# Fitting a minibinder to a charged and oily helix

A helix that displays arginine and serine next to valine, leucine and tyrosine poses a mixed chemical problem. A binder must shield the oily side chains from water without leaving their polar neighbours short of hydrogen bonds. The site considered here belongs to Norphogenetic protein from Enterobacterales, and the sequence may represent just one domain.

Target sequence: MFNEVFCVASGPSLKKVDCVRIEERGYPVVAVNNAYSMFRQPYALFAGDEDWWRRYGKSVPENIRRCTASRSASVLYGIEYQRFGAPEVEFNSGSMAIQFAASLGAKHIYLIGYDCSIRRGVHFHGRHTGNLRNPSQLSVKKWHREFAGVREELSHIDIINCSRRTELTCFPIKSLEAVIG

Starting 70-residue minibinder: QEFDFDDVDNEEDNKKFIKKLAKIAKERAGSDWSEKELSDAFKSYKELQGGKDIHKNEFAKSVVKFAEEN

Folding the sequences together gives this model.
């Protein structure tokens, strides 16, 4: 069980120097989608969609714990199934990763790379290729609903958005330096 | 007991297979897989096999095992 967990998504404000700093301090990291590539050994990689695993799963190092909220991905690729909340609750990979971090016993969850904006690009690694979809303005509205749901369900957990640039405001925003020193 | 699906691979037989599998998963484990969800998963499974021999019993076993575990 971990008291403090970082959830790291792939927003364009994500910087390698921050990921290195977090990992060197020994924080357990739940990396969302392509953000796993910023770390040598995240505690877990969380990718909620089968399409992501189909596209990128073969590239994931074998020593990384692989988690998904997709029944299909679990069945097809043997990915560990981790799905939280009521069946009808809307989620994205980033929001479900926070729920997963909570399931690890975290009392503090720190977010980085959770820009939740398309104004400066969609990901630090560029746009997805193939059949994967890239975010749009409808995606931004969906994100805000999904994260508000997380805040309500996890109101007992100290969730702090440490993203360098973010439009996700339903969690308190602090610099990375404020939470790791 | 294991499943006894034949491995005939065409649209009509695959549709029947998916309908039966959805019913089995619900009956044995209470899992509500939509036919569309299972069909999409089976399409992905076939792509993983490279379009060659498919094993409907292996796919069905994986689906039901997942349903029983989750």
């Amino acid at each position: 069980m971990f008291n403090e967990v970082f959830c790291v998504a792939s927003g364009p404000s994500l910087k390698k120097v921050d990921c290195v700093r977090i990992e060197e301090r020994g924080y357990p990291v739940v990396a969302v989608n392509n953000a796993y590539s910023m770390f040598r050994q995240p505690y877990a990689l969380f990718a909620g969609d089968e399409d992501w695993w189909r596209r990128y799963g073969k590239s994931v190092p074998e020593n990384i714990r692989r988690c998904t909220a997709s029944r299909s991905a679990s069945v097809l690729y043997g990915i560990e199934y981790q799905r939280f909340g009521a069946p009808e609750v809307e989620f994205n990979s980033g929001s479900m990763a926070i729920q997963f971090a909570a399931s690890l016993g975290a009392k503090h969850i720190y977010l980085i790379g959770y820009d939740c904006s398309i104004r400066r690009g969609v990901h630090f690694h560029g746009r997805h290729t193939g059949n994967l979809r890239n975010p749009s303005q409808l995606s931004v509205k969906k994100w805000h609903r999904e994260f508000a749901g997380v805040r309500e369900e996890l109101s007992h957990i100290d969730i702090i958005n440490c993203s360098r640039r973010t439009e996700l405001t339903c969690f308190p925003i602090k610099s990375l330096e404020a939470v790791i020193g | 007991q294991e499943f006894d699906f034949d491995d005939v691979d065409n649209e009509e037989d695959n549709k029947k297979f998916i309908k039966k599998l959805a019913k089995i998963a619900k009956e044995r484990a209470g899992s509500d897989w939509s036919e569309k969800e299972l069909s999409d998963a089976f399409k992905s499974y076939k792509e993983l096999q490279g379009g060659k021999d498919i094993h409907k019993n292996e796919f069905a076993k994986s689906v039901v095992k997942f349903a029983e575990e989750n």

All structures and binding outcomes here are computed predictions, and none comes from an experiment. Each mutant changes the baseline, the best binder so far, which is initially the starting design.

## 1. F66M

Binder F66, in helix 3, rests against target R71, S74, V75 and Y81. What does F66M do to predicted affinity?

Result: It reduces predicted affinity, and the baseline stands. The mutant has no reliably modelled position on the target. A flexible methionine probably cannot replace the broad face of the ring.

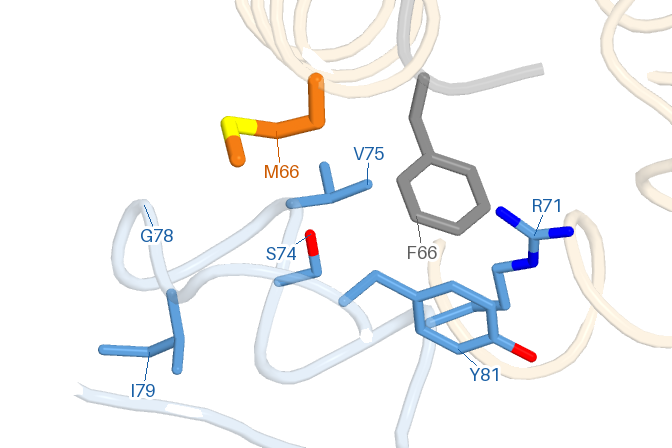
F66M near target R71, S74, V75 and Y81, with the old side chain gray, the new one orange and target residues blue. Here and below, any dashes link polar atoms that lie close in one sampled model; the description keeps to bonds found in a majority of the models.

## 2. E37Y+V63D

Binder E37, in helix 2, forms a salt bridge with target R71, while binder V63, in helix 3, grazes target V75. Is predicted binding preserved, improved or reduced following E37Y+V63D?

Result: Predicted binding is greatly reduced, with no dependable pose, and neither change is kept. Losing the salt bridge and placing a charge beside valine could both contribute.

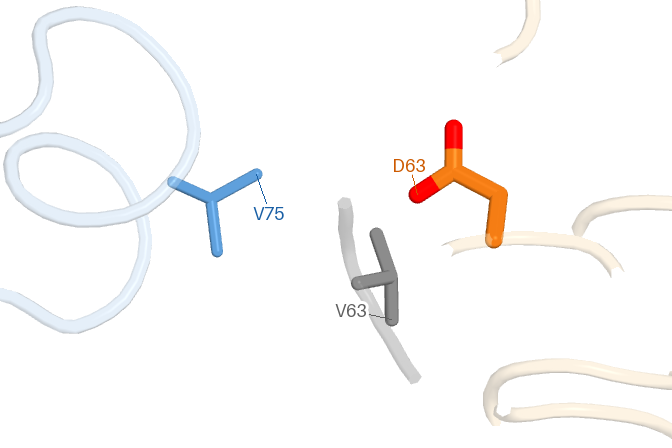
V63D, overlaid on the baseline pose, with target V75.

## 3. F66H

Suppose F66H replaces the binder ring lying against target R71, S74, V75 and Y81. Would the design be predicted to bind more poorly?

Result: Yes, predicted binding is poorer, so F66 stays. H66 keeps the same neighbours and hydrogen-bonds to target S74. Target R71 gains a salt bridge with binder D32 but loses its hydrogen bond with binder S31 and its backbone hydrogen bond with D32. As methionine also falls short, the position seems to prefer a ring that is nonpolar.

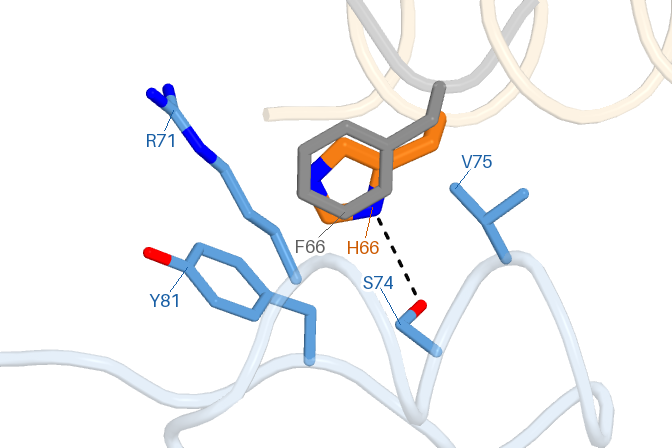
F66H with target R71, S74, V75 and Y81.

## 4. W33D+A41H

Binder loop residue W33 lies against target R71 and V75, and binder A41, in helix 2, just reaches target S72 and L76. How would you characterise the outcome of W33D+A41H?

Result: Modelled binding is severely impaired, and the pair is dropped. No clear pose emerges. Losing tryptophan's large surface is a plausible cause, although histidine may also fit badly.

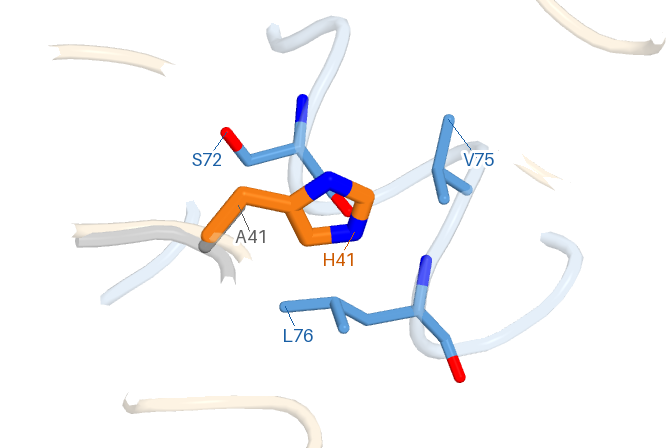
A41H, overlaid on the baseline pose, with target S72, V75 and L76.

## 5. D32E

Binder loop residue D32 makes a backbone hydrogen bond with target R71. Can D32E be made without an expected loss of binding?

Result: Yes, predicted binding holds about steady, though the baseline keeps D32. E32 makes the same bond, which presumably depends little on side-chain length.

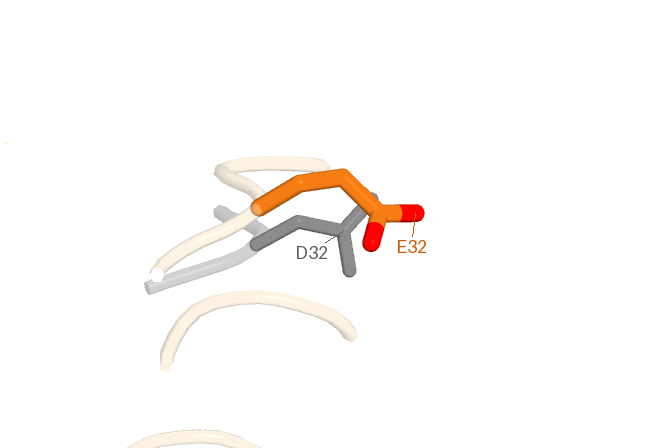
D32E, with no target residue close enough to draw.

## 6. W33S+F66W

Binder W33 and F66 both touch target R71 and V75, and F66 also meets target S74 and Y81. What does W33S+F66W do to predicted affinity?

Result: It sharply reduces predicted affinity and is discarded. The binder's placement is uncertain. Serine may leave a gap, or the larger ring at 66 may crowd its neighbours.

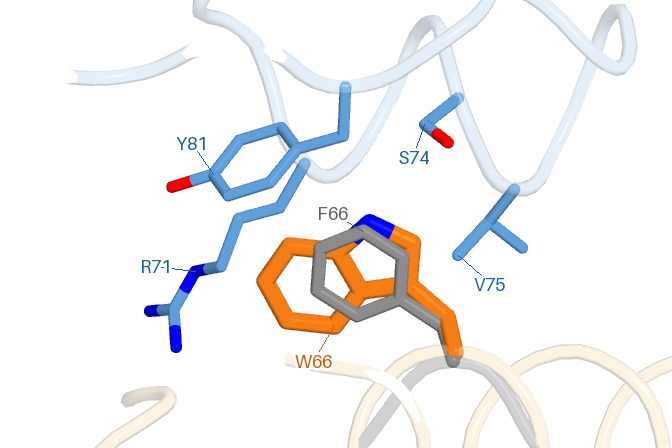
F66W, overlaid on the baseline pose, with target R71, S74, V75 and Y81.

## 7. S44A+N70M

Binder S44, in helix 2, hydrogen-bonds to target E50, and the binder's terminal N70 leans on target Y81. Does S44A+N70M preserve, improve or reduce predicted binding?

Result: Predicted binding is much reduced, leaving no trustworthy pose, and the baseline stands. Alanine lacks the hydroxyl that bonds to E50, but its effect cannot be separated from methionine's.

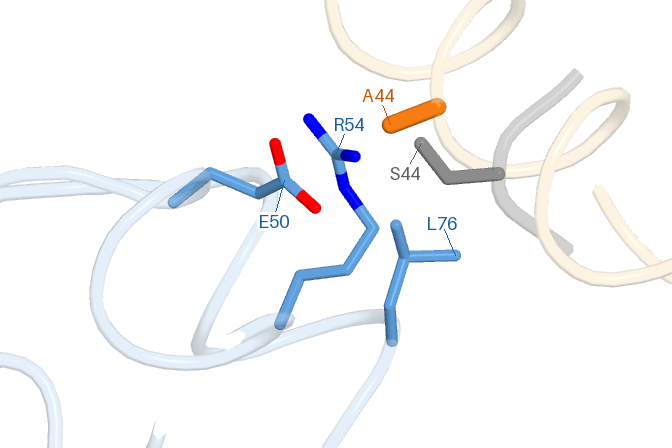
S44A with target E50, R54 and L76.

## 8. V63E

Binder V63 only brushes target V75. Suppose V63E were present: would predicted binding be poorer?

Result: Yes, it is predicted to be far poorer, so V63 stays. The complex cannot be modelled reliably. A charge here may be costly to bury, either against the target or between the binder's own helices.

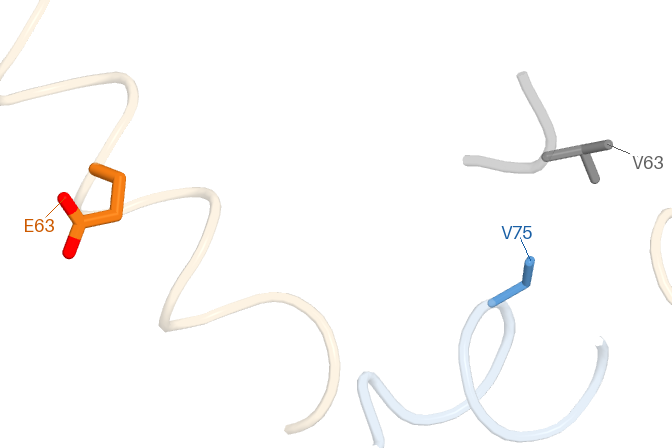
V63E, overlaid on the baseline pose, with target V75.

## 9. E37F+F66R

Binder E37 pairs with the charge of target R71, while binder F66 covers that arginine and its neighbours. How would you describe binding after E37F+F66R?

Result: Predicted binding is heavily impaired, with no settled pose, and both changes are dropped. Together they remove R71's acidic partner and add a positive charge that may repel it.

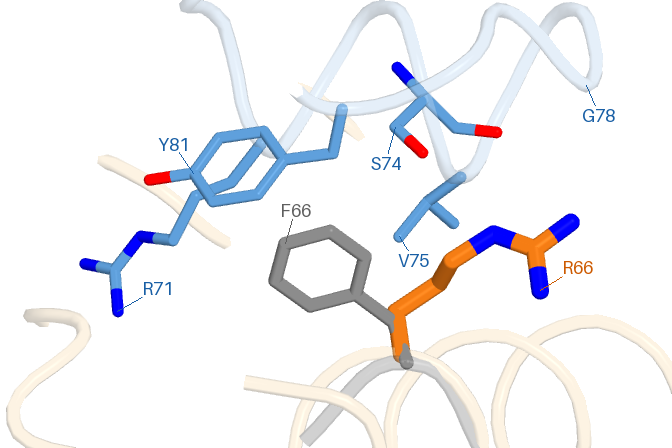
F66R, overlaid on the baseline pose, with target R71, S74, V75 and Y81.

## 10. S44W

The small binder residue S44 hydrogen-bonds to target E50. Could you order S44W and expect to keep binding?

Result: No, predicted binding drops, and S44 stays. The new contacts are uncertain, but tryptophan removes the hydroxyl and may be too bulky for the space.

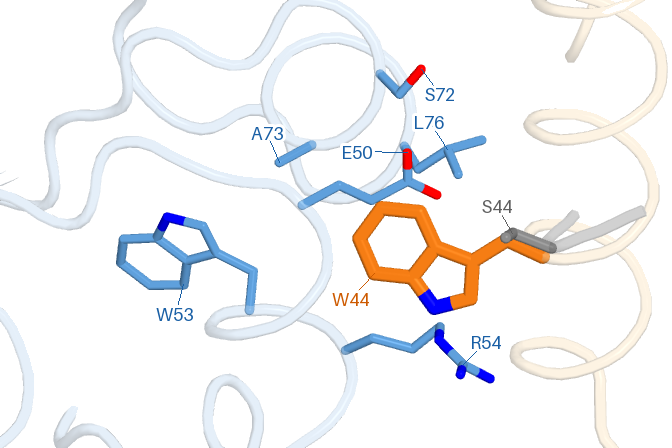
S44W with target E50, W53, R54, S72, A73 and L76.

## 11. S31E+N70L

Binder loop residue S31 hydrogen-bonds to target R71, and binder N70 touches target Y81. What happens to predicted affinity with S31E+N70L?

Result: Predicted affinity falls, and the baseline is unchanged. Without a reliable pose, the contacts cannot show which change is responsible.

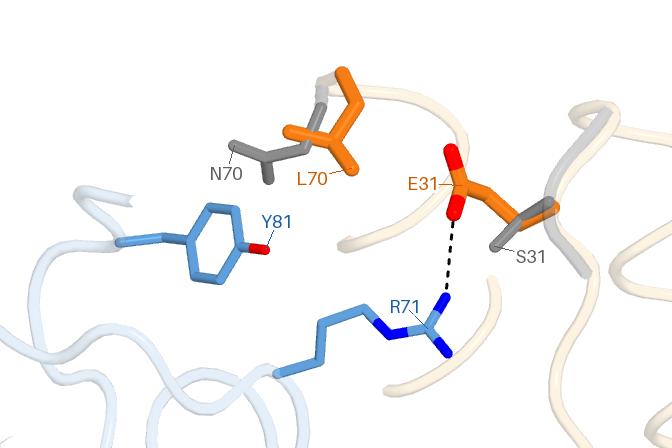
S31E+N70L with target R71 and Y81.

## 12. A41Q+V63S

Binder A41 lightly touches target S72 and L76, as binder V63 does target V75. Is predicted binding preserved, improved or reduced following A41Q+V63S?

Result: Predicted binding is strongly reduced, and neither change is kept. No convincing pose appears. Both changes bring polar groups near oily target residues, where they may lose water without finding partners.

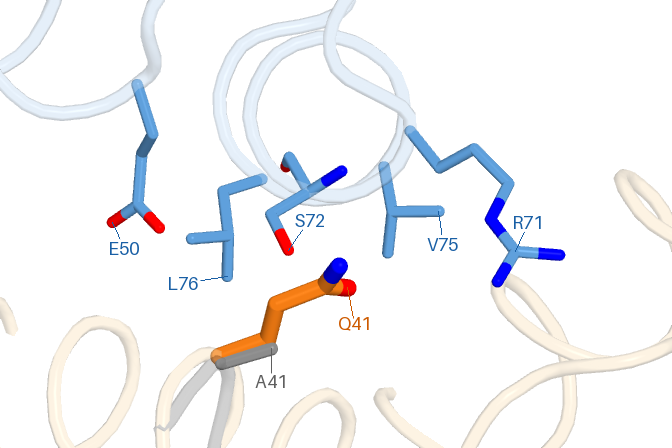
A41Q, overlaid on the baseline pose, with target E50, R71, S72, V75 and L76.

## 13. Y45V+V63M

Binder Y45, in helix 2, sits against target L76, and binder V63 skims target V75. With Y45V+V63M, would you expect a poorer binder?

Result: Yes, the prediction is for a much poorer one, with no secure pose, so the baseline stands. Valine may fall short of L76, or methionine may disturb the packing around 63.

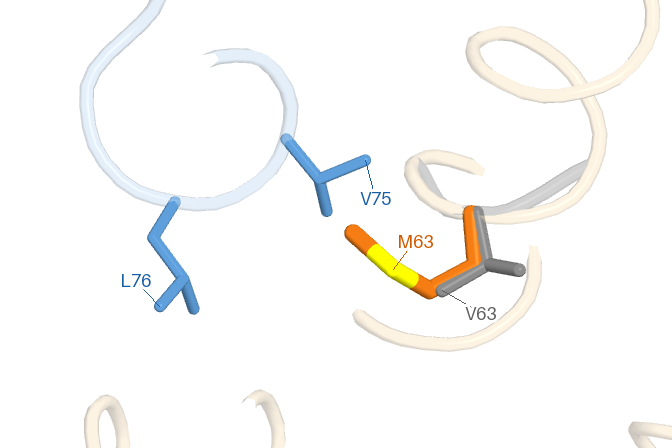
V63M, overlaid on the baseline pose, with target V75 and L76.

## 14. A41M

The methyl group of binder A41 scarcely reaches target S72 and L76. How would you characterise the outcome of A41M?

Result: Predicted binding is greatly improved, and this mutant becomes the baseline. M41 nestles against target S72 and V75. Binder S31 loses its hydrogen bond to target R71, and binder W33 its contact with target V75. Methionine probably fills space that alanine leaves empty. The more polar histidine and glutamine fare badly here, but each comes with a second change that clouds the comparison.

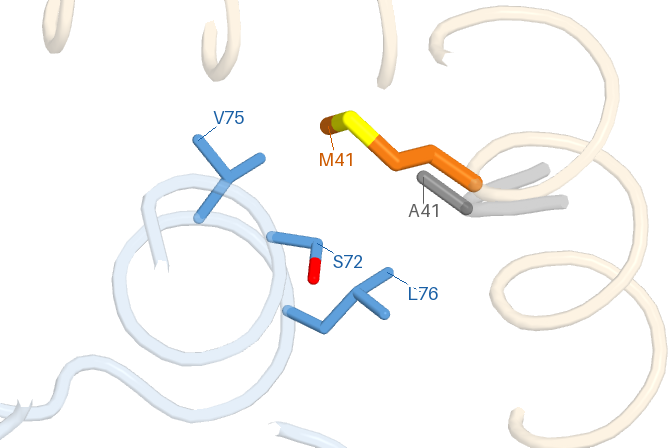
A41M with target S72, V75 and L76.

## 15. S31M

In the baseline carrying M41, binder S31 only grazes target R71. Can S31M be added without an expected loss of binding?

Result: Yes, predicted binding stays about level, though the change is not adopted. M31 touches R71 just as lightly, suggesting that this side chain now contributes little.

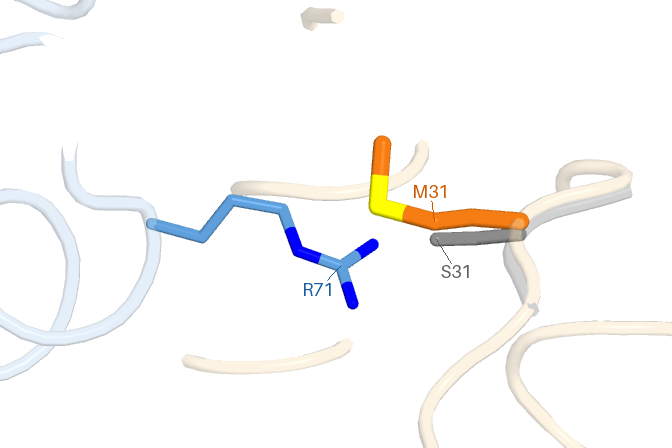
S31M with target R71.

## 16. D32S+L48Y

Binder D32 has its backbone hydrogen bond with target R71, and binder L48, in helix 2, presses on target L76 and Y77. What does D32S+L48Y do to predicted affinity?

Result: It lowers predicted affinity steeply and is discarded. S32 merely brushes R71, and Y48 keeps Y77 but loses L76, although binder W33 regains target V75. Either the lost bond or the lost packing could explain the fall.

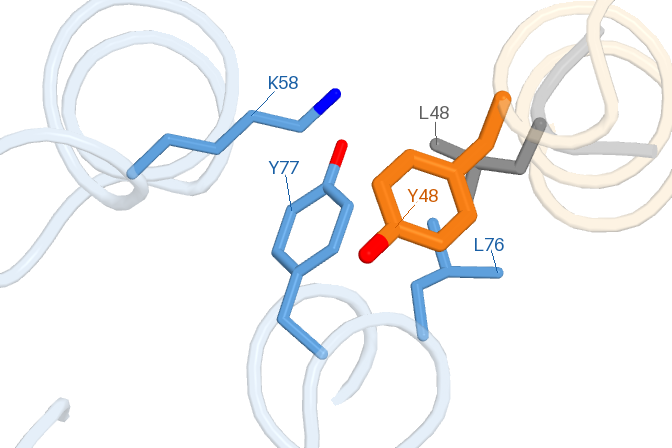
L48Y with target K58, L76 and Y77.

## 17. W33E+L48I

Binder W33 rests on target R71, and binder L48 on target L76 and Y77. Does W33E+L48I preserve, improve or reduce predicted binding?

Result: Predicted binding is greatly reduced, so the baseline stands. Both new residues keep those partners, but binder D32 loses its backbone hydrogen bond with R71. Glutamate may support the loop less well than tryptophan, though isoleucine's different branching could also matter.

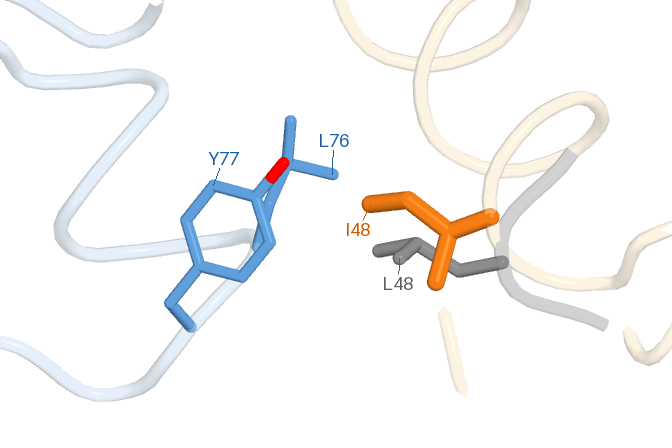
L48I with target L76 and Y77.

## 18. V8I+D32E

Binder loop residue V8 has no lasting contact with the target, while binder D32 makes its backbone hydrogen bond with target R71. Suppose V8I+D32E were present: would predicted binding be poorer?

Result: No, predicted binding is better, and both changes join the baseline. I8 still makes no consistent target contact, and E32 keeps the same bond, so the contacts do not explain the gain. D32E alone is about neutral in the starting design, and neither change is tested separately alongside M41.

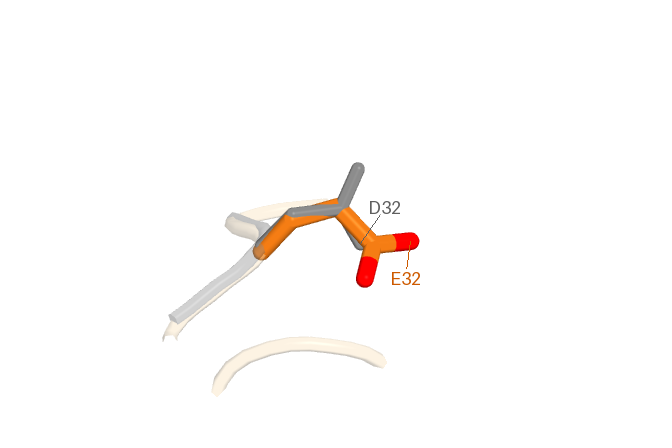
D32E, with no target residue near enough to be shown.

## What this target wants from a binder

The best design carries V8I+D32E+A41M. It is predicted to bind far better than the start, with a confidently modelled interface.

Final sequence: QEFDFDDIDNEEDNKKFIKKLAKIAKERAGSEWSEKELSDMFKSYKELQGGKDIHKNEFAKSVVKFAEEN

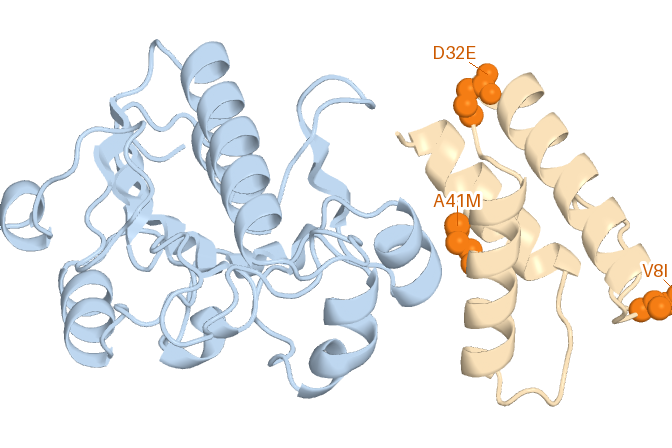
The whole final complex, with the target pale blue, the binder pale orange and the side chains of V8I+D32E+A41M as orange spheres.

The predictions favor close nonpolar packing along the target helix. Methionine at binder position 41, against target S72 and V75, gives the clearest gain. At binder position 66, phenylalanine covers target R71, S74, V75 and Y81 and outperforms methionine and histidine. Binder position 44 does better with serine than with bulky tryptophan, and in the final model S44 lies against target L76.

Around target R71, the favored binder has tryptophan at 33, an acidic side chain at 37 and a backbone hydrogen bond at 32, which either aspartate or glutamate preserves. It also keeps L48 against target L76 and Y77, and N70 against target Y81. The evidence for positions 33, 37, 48 and 70 comes only from paired changes, so those preferences are less certain.

The predictions argue against removing the binder's aromatic side chains from the interface, and against putting a negative charge at binder position 63, even though valine there makes only light contact with the target.